# A minibinder against an S-layer homology domain-containing protein

The target was an S-layer homology domain-containing protein from Eubacteriales.

Target sequence: MKWGTRMTAAALALTLAVSSAPAKAYSLPYGDVNDQYWAYLDILYSSQWGLLQGREDGNFHPEDTLTRAEFVSILARVGNVQLSRYPGSDFQDVAESAWYAQAVNWAHRMGVASGVGNGCFDPNGAVTREQMATMSYQFLKSMGITYGNDNTALPYSDADSISDWALDAVKAMYTSKLLTGREDGTFDPFAPTSRAEAAAMARRLYVNLDD

Starting binder sequence: MKKEEEREKALKKLKELKEKISEEKFKEIVEYLKEKDPNFGKIFKVDFETGEIEASARFIDFLILIIIVLN

A model of the two together, with the target as the first chain:
Amino acid sequence: MKWGTRMTAAALALTLAVSSAPAKAYSLPYGDVNDQYWAYLDILYSSQWGLLQGREDGNFHPEDTLTRAEFVSILARVGNVQLSRYPGSDFQDVAESAWYAQAVNWAHRMGVASGVGNGCFDPNGAVTREQMATMSYQFLKSMGITYGNDNTALPYSDADSISDWALDAVKAMYTSKLLTGREDGTFDPFAPTSRAEAAAMARRLYVNLDD
Amino acid sequence: MKKEEEREKALKKLKELKEKISEEKFKEIVEYLKEKDPNFGKIFKVDFETGEIEASARFIDFLILIIIVLN
């Protein structure tokens, strides 16, 4: 397909005005995320495709942390999972009536996420960055997508602190370029995952699943 | 297939939008995305000589969104 033809700036502006303000349809409704925020485009995309939503106050809260239950629920939305197929309660700390119960069941039964021991999932605990990477990797595998890690050395200054159980997933996600480090050169494996980081991961996973 | 039909729809929308902006502006946006999205080169390929684009419908929709926001 060839992209050789161009319209002038004036013609572009006129055409956009005639098409009933499509630019307004692509603006974020959240006052706490401006177009200079590092995850602005990820949040806009994830919000528009229903992967993440704002909070009840009408803001996104991009720096707030996510729970383990919230993250597996985001993954279920990314995968368009029919949650009604996953009834019951696989964990003693997950009530069947909880809003996240079916997503937790799905994640457990499909190998996307594990419990934390003693029959518990810890649904309200913060999802750490290495847990987020691991769940994302296992999610892709559950969808038939496997990335090799090529035994790649990680560039992070704190790579040696990544838990042994998470290391293969972090390497694979880094090698596939689905995972990024922090600006200070760390991965920060035990830090809580922010909502902005989850929006970026959700967007990357969602666009990669289409292929 | 449904996937390919969705991709063709997305490409048509992108082509129409690209015709409304300059080739220089489109290239600037692609270079911006390459810097902001470390996965960019894996999932999006464009040949500026032929205009051919290799990407999924979901990524093309993401690119359309970005062009509208940045432009």

Every structure and change in binding described here was computed rather than measured.

## Binder helix 3 and the loop before it

Design 1 made the substitutions R58→L + L65→E in binder helix 3. R58 had hydrogen-bonded with target Y45, Y206 and D210 and lain against V207, while L65 had rested on target Y26, L44 and Y45. Compared with the starting design, the pair produced looser predicted binding and was dropped. The variant could not be placed reliably on the target. Leucine lacks arginine's hydrogen-bonding side chain, and glutamate brings charge to a greasy patch, so either could have been responsible.

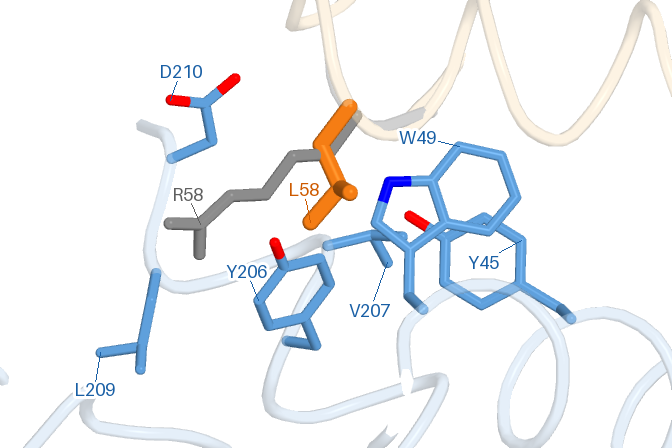
R58→L laid onto the earlier pose near target Y45, Y206, V207 and D210, with the old side chain gray, the new one orange and target residues blue. In every panel, a dashed line is a polar contact in that particular model; the text counts only contacts that most of the models share.

Design 2 tried L11→F + K15→R + E23→Q + I43→S. Only the loop residue I43 had made a steady contact, with target V207. Relative to the starting design, the set seemed to leave predicted complex formation unaffected, and it was not kept. Its pose was uncertain, so any hint that isoleucine was dispensable remained weak.

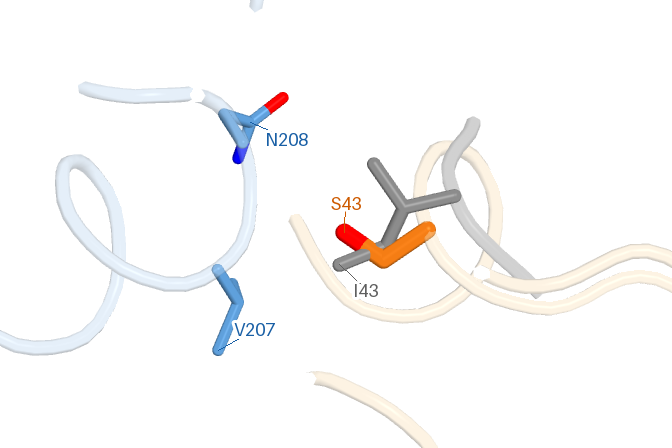
I43→S laid onto the earlier pose beside target V207 and N208.

Design 3 combined E6→K + I43→L. E6, in helix 1, had no lasting contact, and I43 had leaned on target V207. The calculation suggested better binding, making this the best design so far. In a shifted pose, L43 met target N208, K6 grazed target D211, and binder V69 reached target Y40. Lysine may have suited the target's acidic end, or leucine may have fitted the loop better.

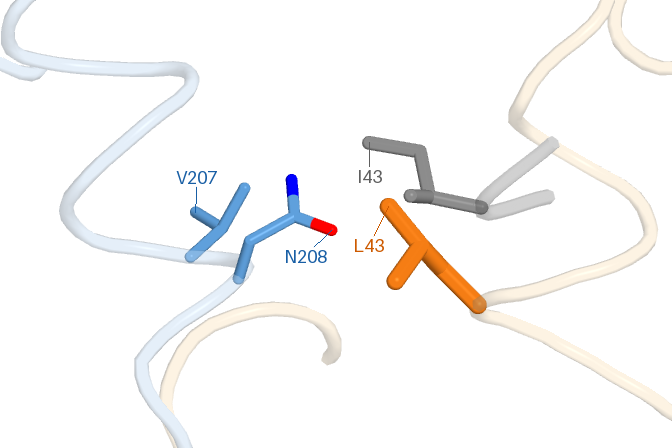
I43→L beside target V207 and N208.

Design 4 introduced S56→Q + I67→Y. S56, just before helix 3, had touched target D210, whereas I67 had no regular partner. It would seem that the pair left predicted affinity much lower, and it was discarded. No dependable pose emerged. Both replacements were larger, so crowding at the interface or within the binder was possible.

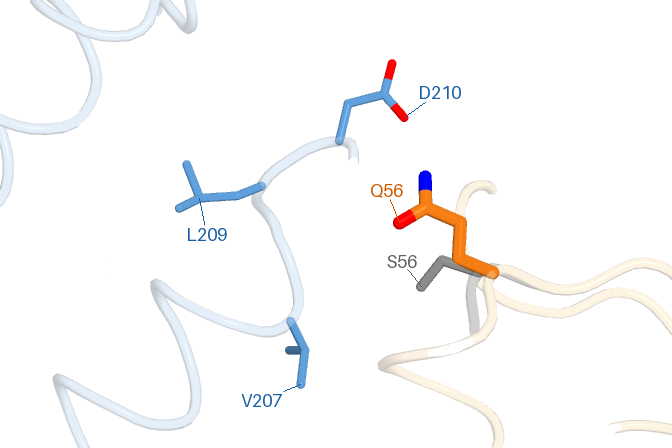
S56→Q near target V207, L209 and D210.

Design 5 made L43→I + R58→E. L43 had contacted target N208, and R58 had engaged target Y45, Y206 and V207 while forming a salt bridge with D211. In this binder, the pair sharply reduced predicted binding and was set aside. The pose was unresolved. Since isoleucine merely restored the starting residue, the likelier culprit was glutamate, which target D210 and D211 would be expected to repel.

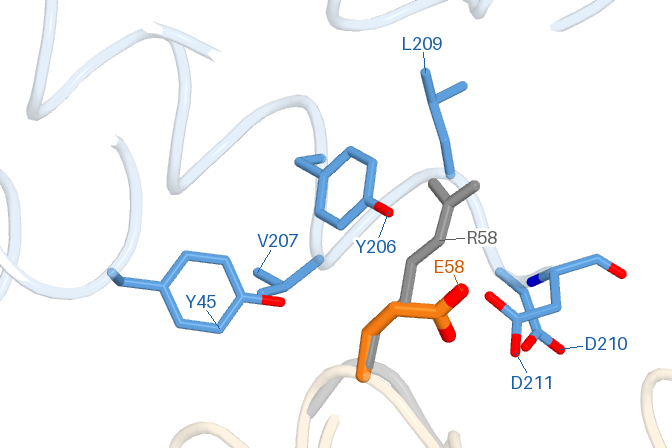
R58→E laid onto the earlier pose near target Y206, V207, D210 and D211.

## The target's S176 region and its hydrophobic face

Design 6 paired N39→Q + D61→N. Loop residue N39 had lain against target K177 and hydrogen-bonded to its backbone, and D61 in helix 3 had rested on target W49. The predicted verdict was strongly favorable, and both substitutions entered the best design so far. Q39 still touched K177 but now hydrogen-bonded to target N208 and the backbone of S176. Binder K42 gained hydrogen bonds to target Y147 and N208, and N61 stayed on W49. Glutamine's extra reach may have helped, as may removing a charge beside tryptophan.

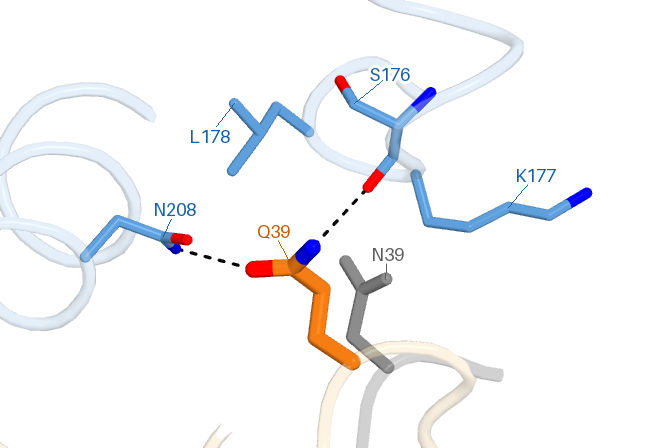
N39→Q among target S176, K177, L178 and N208.

Design 7 carried K15→R + F59→Y + I66→T + I68→L. K15 had made no steady contact, while in helix 3 F59 had met target V207, I66 had brushed L41 and I68 had met Y26. Compared with the best design so far, the set produced tighter predicted binding, and all four were retained. Each kept its predecessor's contacts, but the binder shifted. Its D37 formed a salt bridge with target R203, its K36 bonded to the backbone of target W38 and its Y32 reached target L41, while K42 lost the bonds it had just gained. The benefit may have come from this reseating, with no single substitution identifiable as the cause.

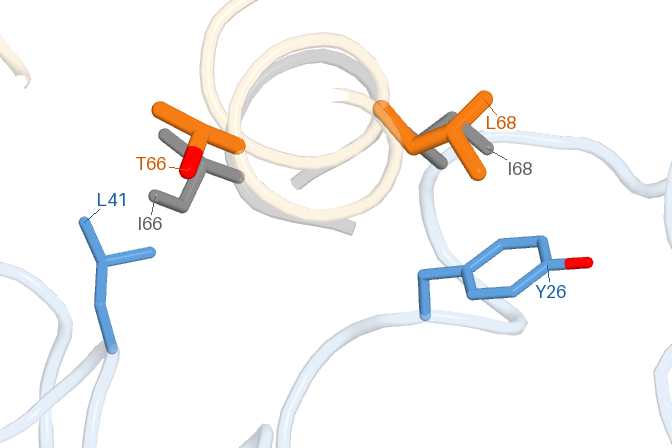
I68→L and I66→T near target Y26 and L41, with the old binder laid onto the new pose.

## Binder helix 1 and the patch around target L44

Design 8 tested K6→M + K9→R in helix 1. K6 had rested against target D211, and K9 had no steady partner. Relative to the best design so far, the pair seemed to leave modelled complex formation unaffected and was not adopted. M6 only skimmed D211, suggesting that a positive charge here was not essential.

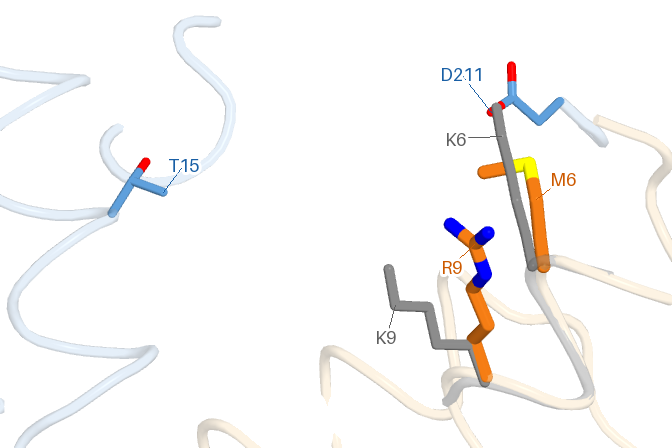
K6→M and K9→R with target T15 and D211.

Design 9 made K13→E + L65→F. K13 had no stable contact, and L65 had sat on target Y26, L44 and Y45. The calculation suggested essentially unchanged binding, so neither was kept. E13 found no partner, while F65 added target L41 and Q48. However, the pose moved, and binder L43 and N61 lost target N208 and W49, respectively. Gains and losses may have cancelled.

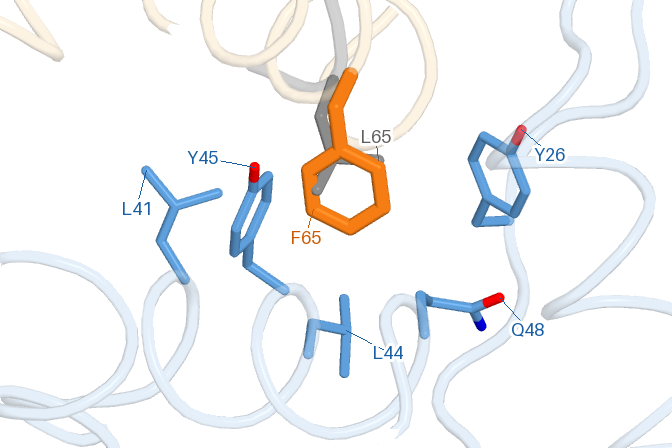
L65→F against target Y26, L41, L44, Y45 and Q48.

Design 10 tried K6→N + L65→Y, replacing the binder's contact with target D211 and its leucine on target Y26, L44 and Y45. The pair appeared to leave predicted affinity about where it was, and the best design so far stood. N6 hydrogen-bonded to the backbone of D211. Y65 left Y26, spread across target L41, L44, Y45, Q48 and W49, and bonded to the L44 backbone. With the binder shifting and losing contacts elsewhere, the patch seemed to accept a ring without rewarding it.

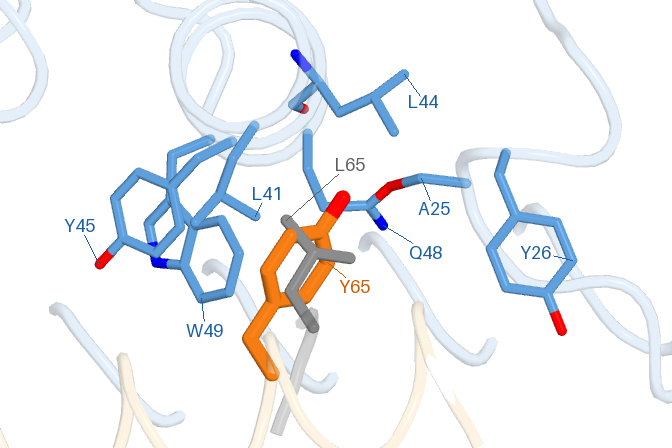
L65→Y among target L41, L44, Y45, Q48 and W49.

## The binder loop and the target-facing side of helix 3

Design 11 combined K42→L + Y59→R. K42 had hydrogen-bonded to the backbone of target S176, and Y59 had covered target V207. In this binder, the pair greatly reduced predicted binding and was rejected. L42 touched target K177, while R59 bonded to the backbones of target V207 and N208 and formed a salt bridge with D210. The binder moved, and its R58 and N61 lost target Y45 and W49, respectively. The new polar contacts apparently could not make up for losing the ring, the lysine or the earlier seating.

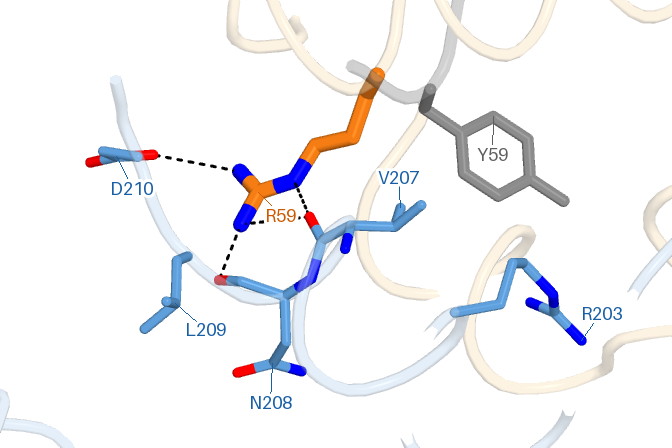
Y59→R near target V207, N208 and D210.

Design 12 introduced L43→Y + L65→I. L43 had touched target N208, and L65 had spanned target Y26, L44 and Y45. The computed verdict was strongly unfavorable, and both leucines stayed. Y43 hydrogen-bonded to target Y147 and the S176 backbone, but binder Q39 lost its own bond to S176 as the pose changed. I65 no longer reached Y26. Tyrosine may have displaced the loop, or isoleucine, branched close to its backbone, may have suited the helix less well.

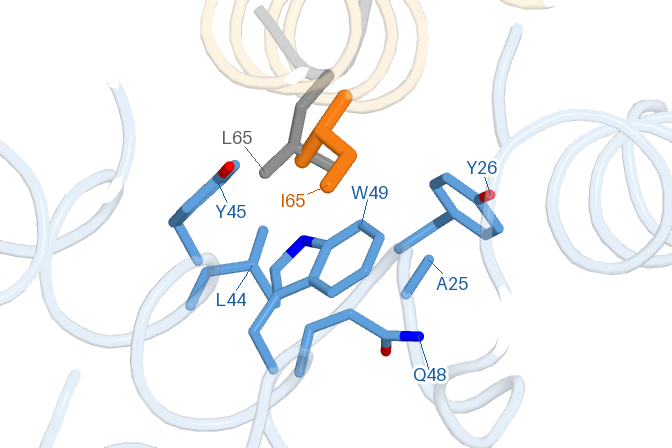
L65→I near target Y26, L44 and Y45.

Design 13 made N61→F + L68→F, at positions that had contacted target W49 and Y26, respectively. Compared with the best design so far, the pair produced roughly equivalent predicted binding and was not carried forward. F61 remained on W49, while F68 met target L16 instead of Y26 in a shifted pose. Both sites seemed to have room for a ring without needing one.

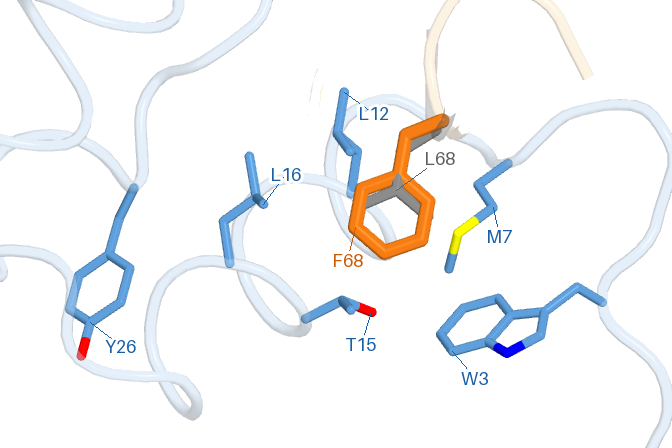
L68→F near target L16 and Y26.

Design 14 paired K42→I + R58→Q. K42 had bonded to the target's S176 backbone, and R58 had linked target Y45, Y206, V207 and D211. Relative to the best design so far, the pair seemed to strongly disfavor predicted complex formation and was dropped. There was no trustworthy pose. Glutamine can hydrogen-bond but lacks arginine's reach and charge, although losing K42 could also have mattered.

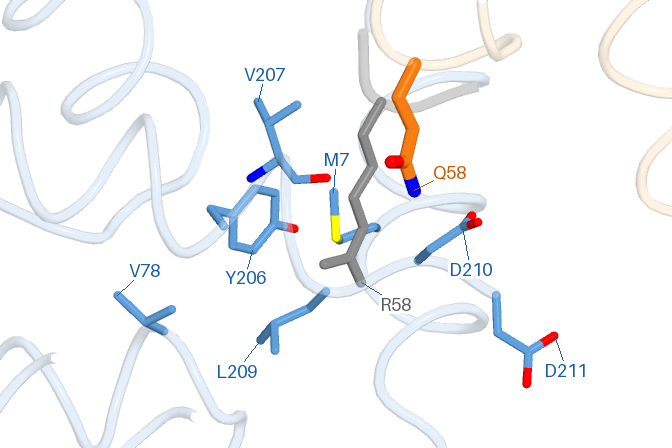
R58→Q near target Y206, V207, D210 and D211.

Design 15 carried K9→R + D37→S + R58→Y + L65→F. K9 had no steady contact, D37 and R58 had formed salt bridges with target R203 and D211, respectively, and L65 had sat on the target's L44 patch. The calculation suggested far poorer binding, and none was kept. Its placement was uncertain. Because R9 and F65 had been tolerated in designs 8 and 9, suspicion fell on the two substitutions that removed salt bridges.

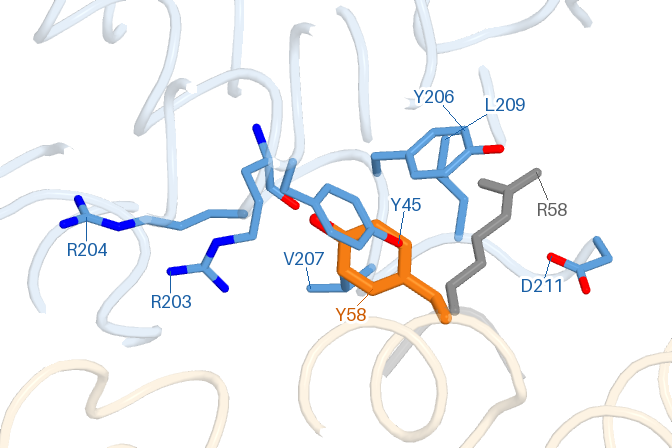
R58→Y laid onto the earlier pose near target Y45, Y206, V207 and D211.

Design 16 tested D37→K + Y59→S + F62→L + L68→I. D37 had paired with target R203, Y59 had covered V207, F62 had nestled among L41, Y45 and R203, and L68 had touched Y26. The set appeared to leave predicted affinity much lower and was discarded. In the altered pose, K37 had no steady partner, S59 hardly reached V207, L62 lay on target Y45 and W49, and I68 kept Y26. Reversing a charge near R203 and removing two rings were both plausible causes.

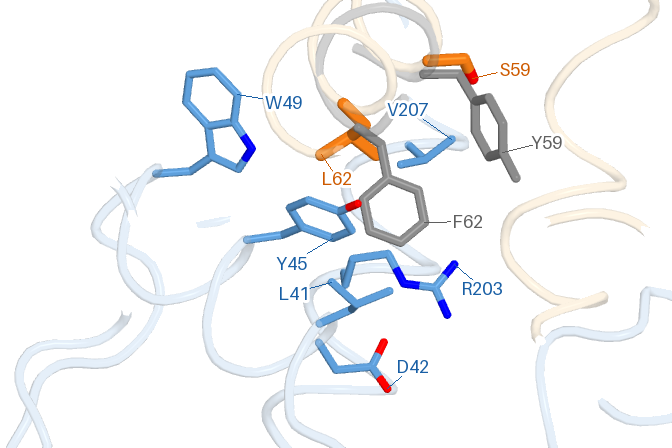
F62→L and Y59→S near target L41, Y45, W49, R203 and V207.

## The target's V207 backbone and binder helix 1

Design 17 made the loop substitutions G41→D + S56→N. Binder G41 had no steady contact, and S56 by now only brushed target V207. In this binder, the pair boosted predicted binding, giving a new best design so far. The pose shifted, and N56 hydrogen-bonded to the V207 backbone, while D41 made no lasting contact. Asparagine may have had the right reach, unlike the longer glutamine in design 4, but neither was tested alone, and D41 could have influenced the loop's shape.

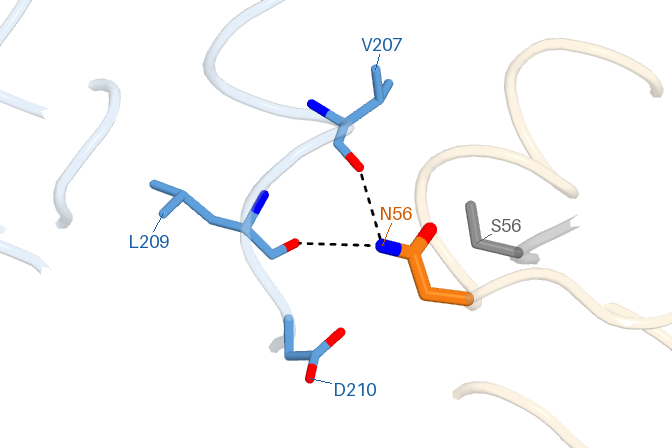
S56→N near target V207, L209 and D210.

Design 18 tried K9→R + K13→R, at helix 1 positions without steady contacts. The predicted verdict was neutral, and neither was adopted. R9 remained unpartnered and R13 just grazed target L14, as might be expected for charge-preserving swaps away from the main interface.

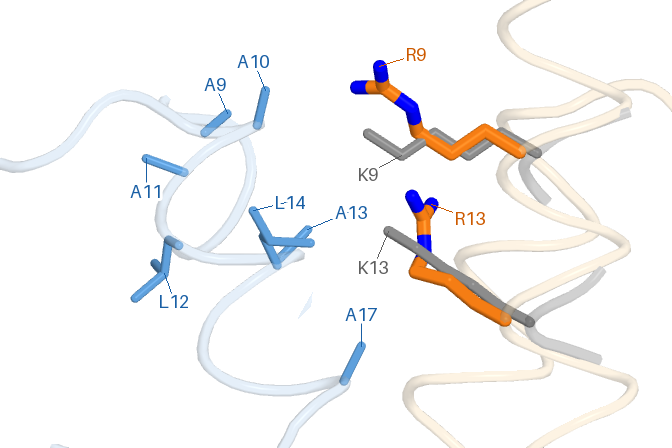
K13→R and K9→R near target residues A9 to L14.

## What this target wants from a binder

Design 17 was the best overall, with a confidently modelled interface and far better predicted binding than the start. It carried E6→K + K15→R + N39→Q + G41→D + I43→L + S56→N + F59→Y + D61→N + I66→T + I68→L.

Final binder sequence: MKKEEKREKALKKLRELKEKISEEKFKEIVEYLKEKDPQFDKLFKVDFETGEIEANARYINFLILTILVLN

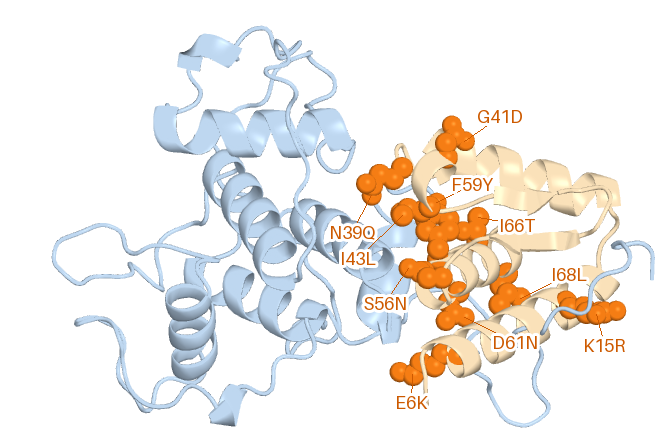
The whole final complex, with the target pale blue, the binder pale orange and side chains that differ from the start shown as orange spheres.

Substitutions always came in groups, so preferences at single positions remain inferences. The predictions most consistently favored arginine at binder position 58, lying along target Y206 and V207 and pairing with D211. Every design that replaced it fared worse and lacked a reliable pose.

Along binder helix 3, they favored rings at 59 and 62, covering target V207 and the L41, Y45 and R203 surface. Position 65 accepted leucine, phenylalanine or tyrosine against target L44 and Y45, and a neutral residue suited 61, against target W49. Binder L68 and V69 extended this hydrophobic contact to target Y26, Y40 and L41.

In the binder's loops, they favored aspartate at 37 for target R203, glutamine at 39 for S176 and N208, lysine at 42 near Y147, leucine at 43 against N208, and asparagine at 56 for the V207 backbone. The helix 1 positions tested were comparatively forgiving.

The predictions argued against losing the charges at binder positions 37, 42 and 58 or the rings at 59 and 62. They also cautioned against glutamate or isoleucine at 65, tyrosine at 43 and glutamine paired with Y67 at 56. Extra contacts at one position were no guarantee of a gain when the rest of the binder shifted.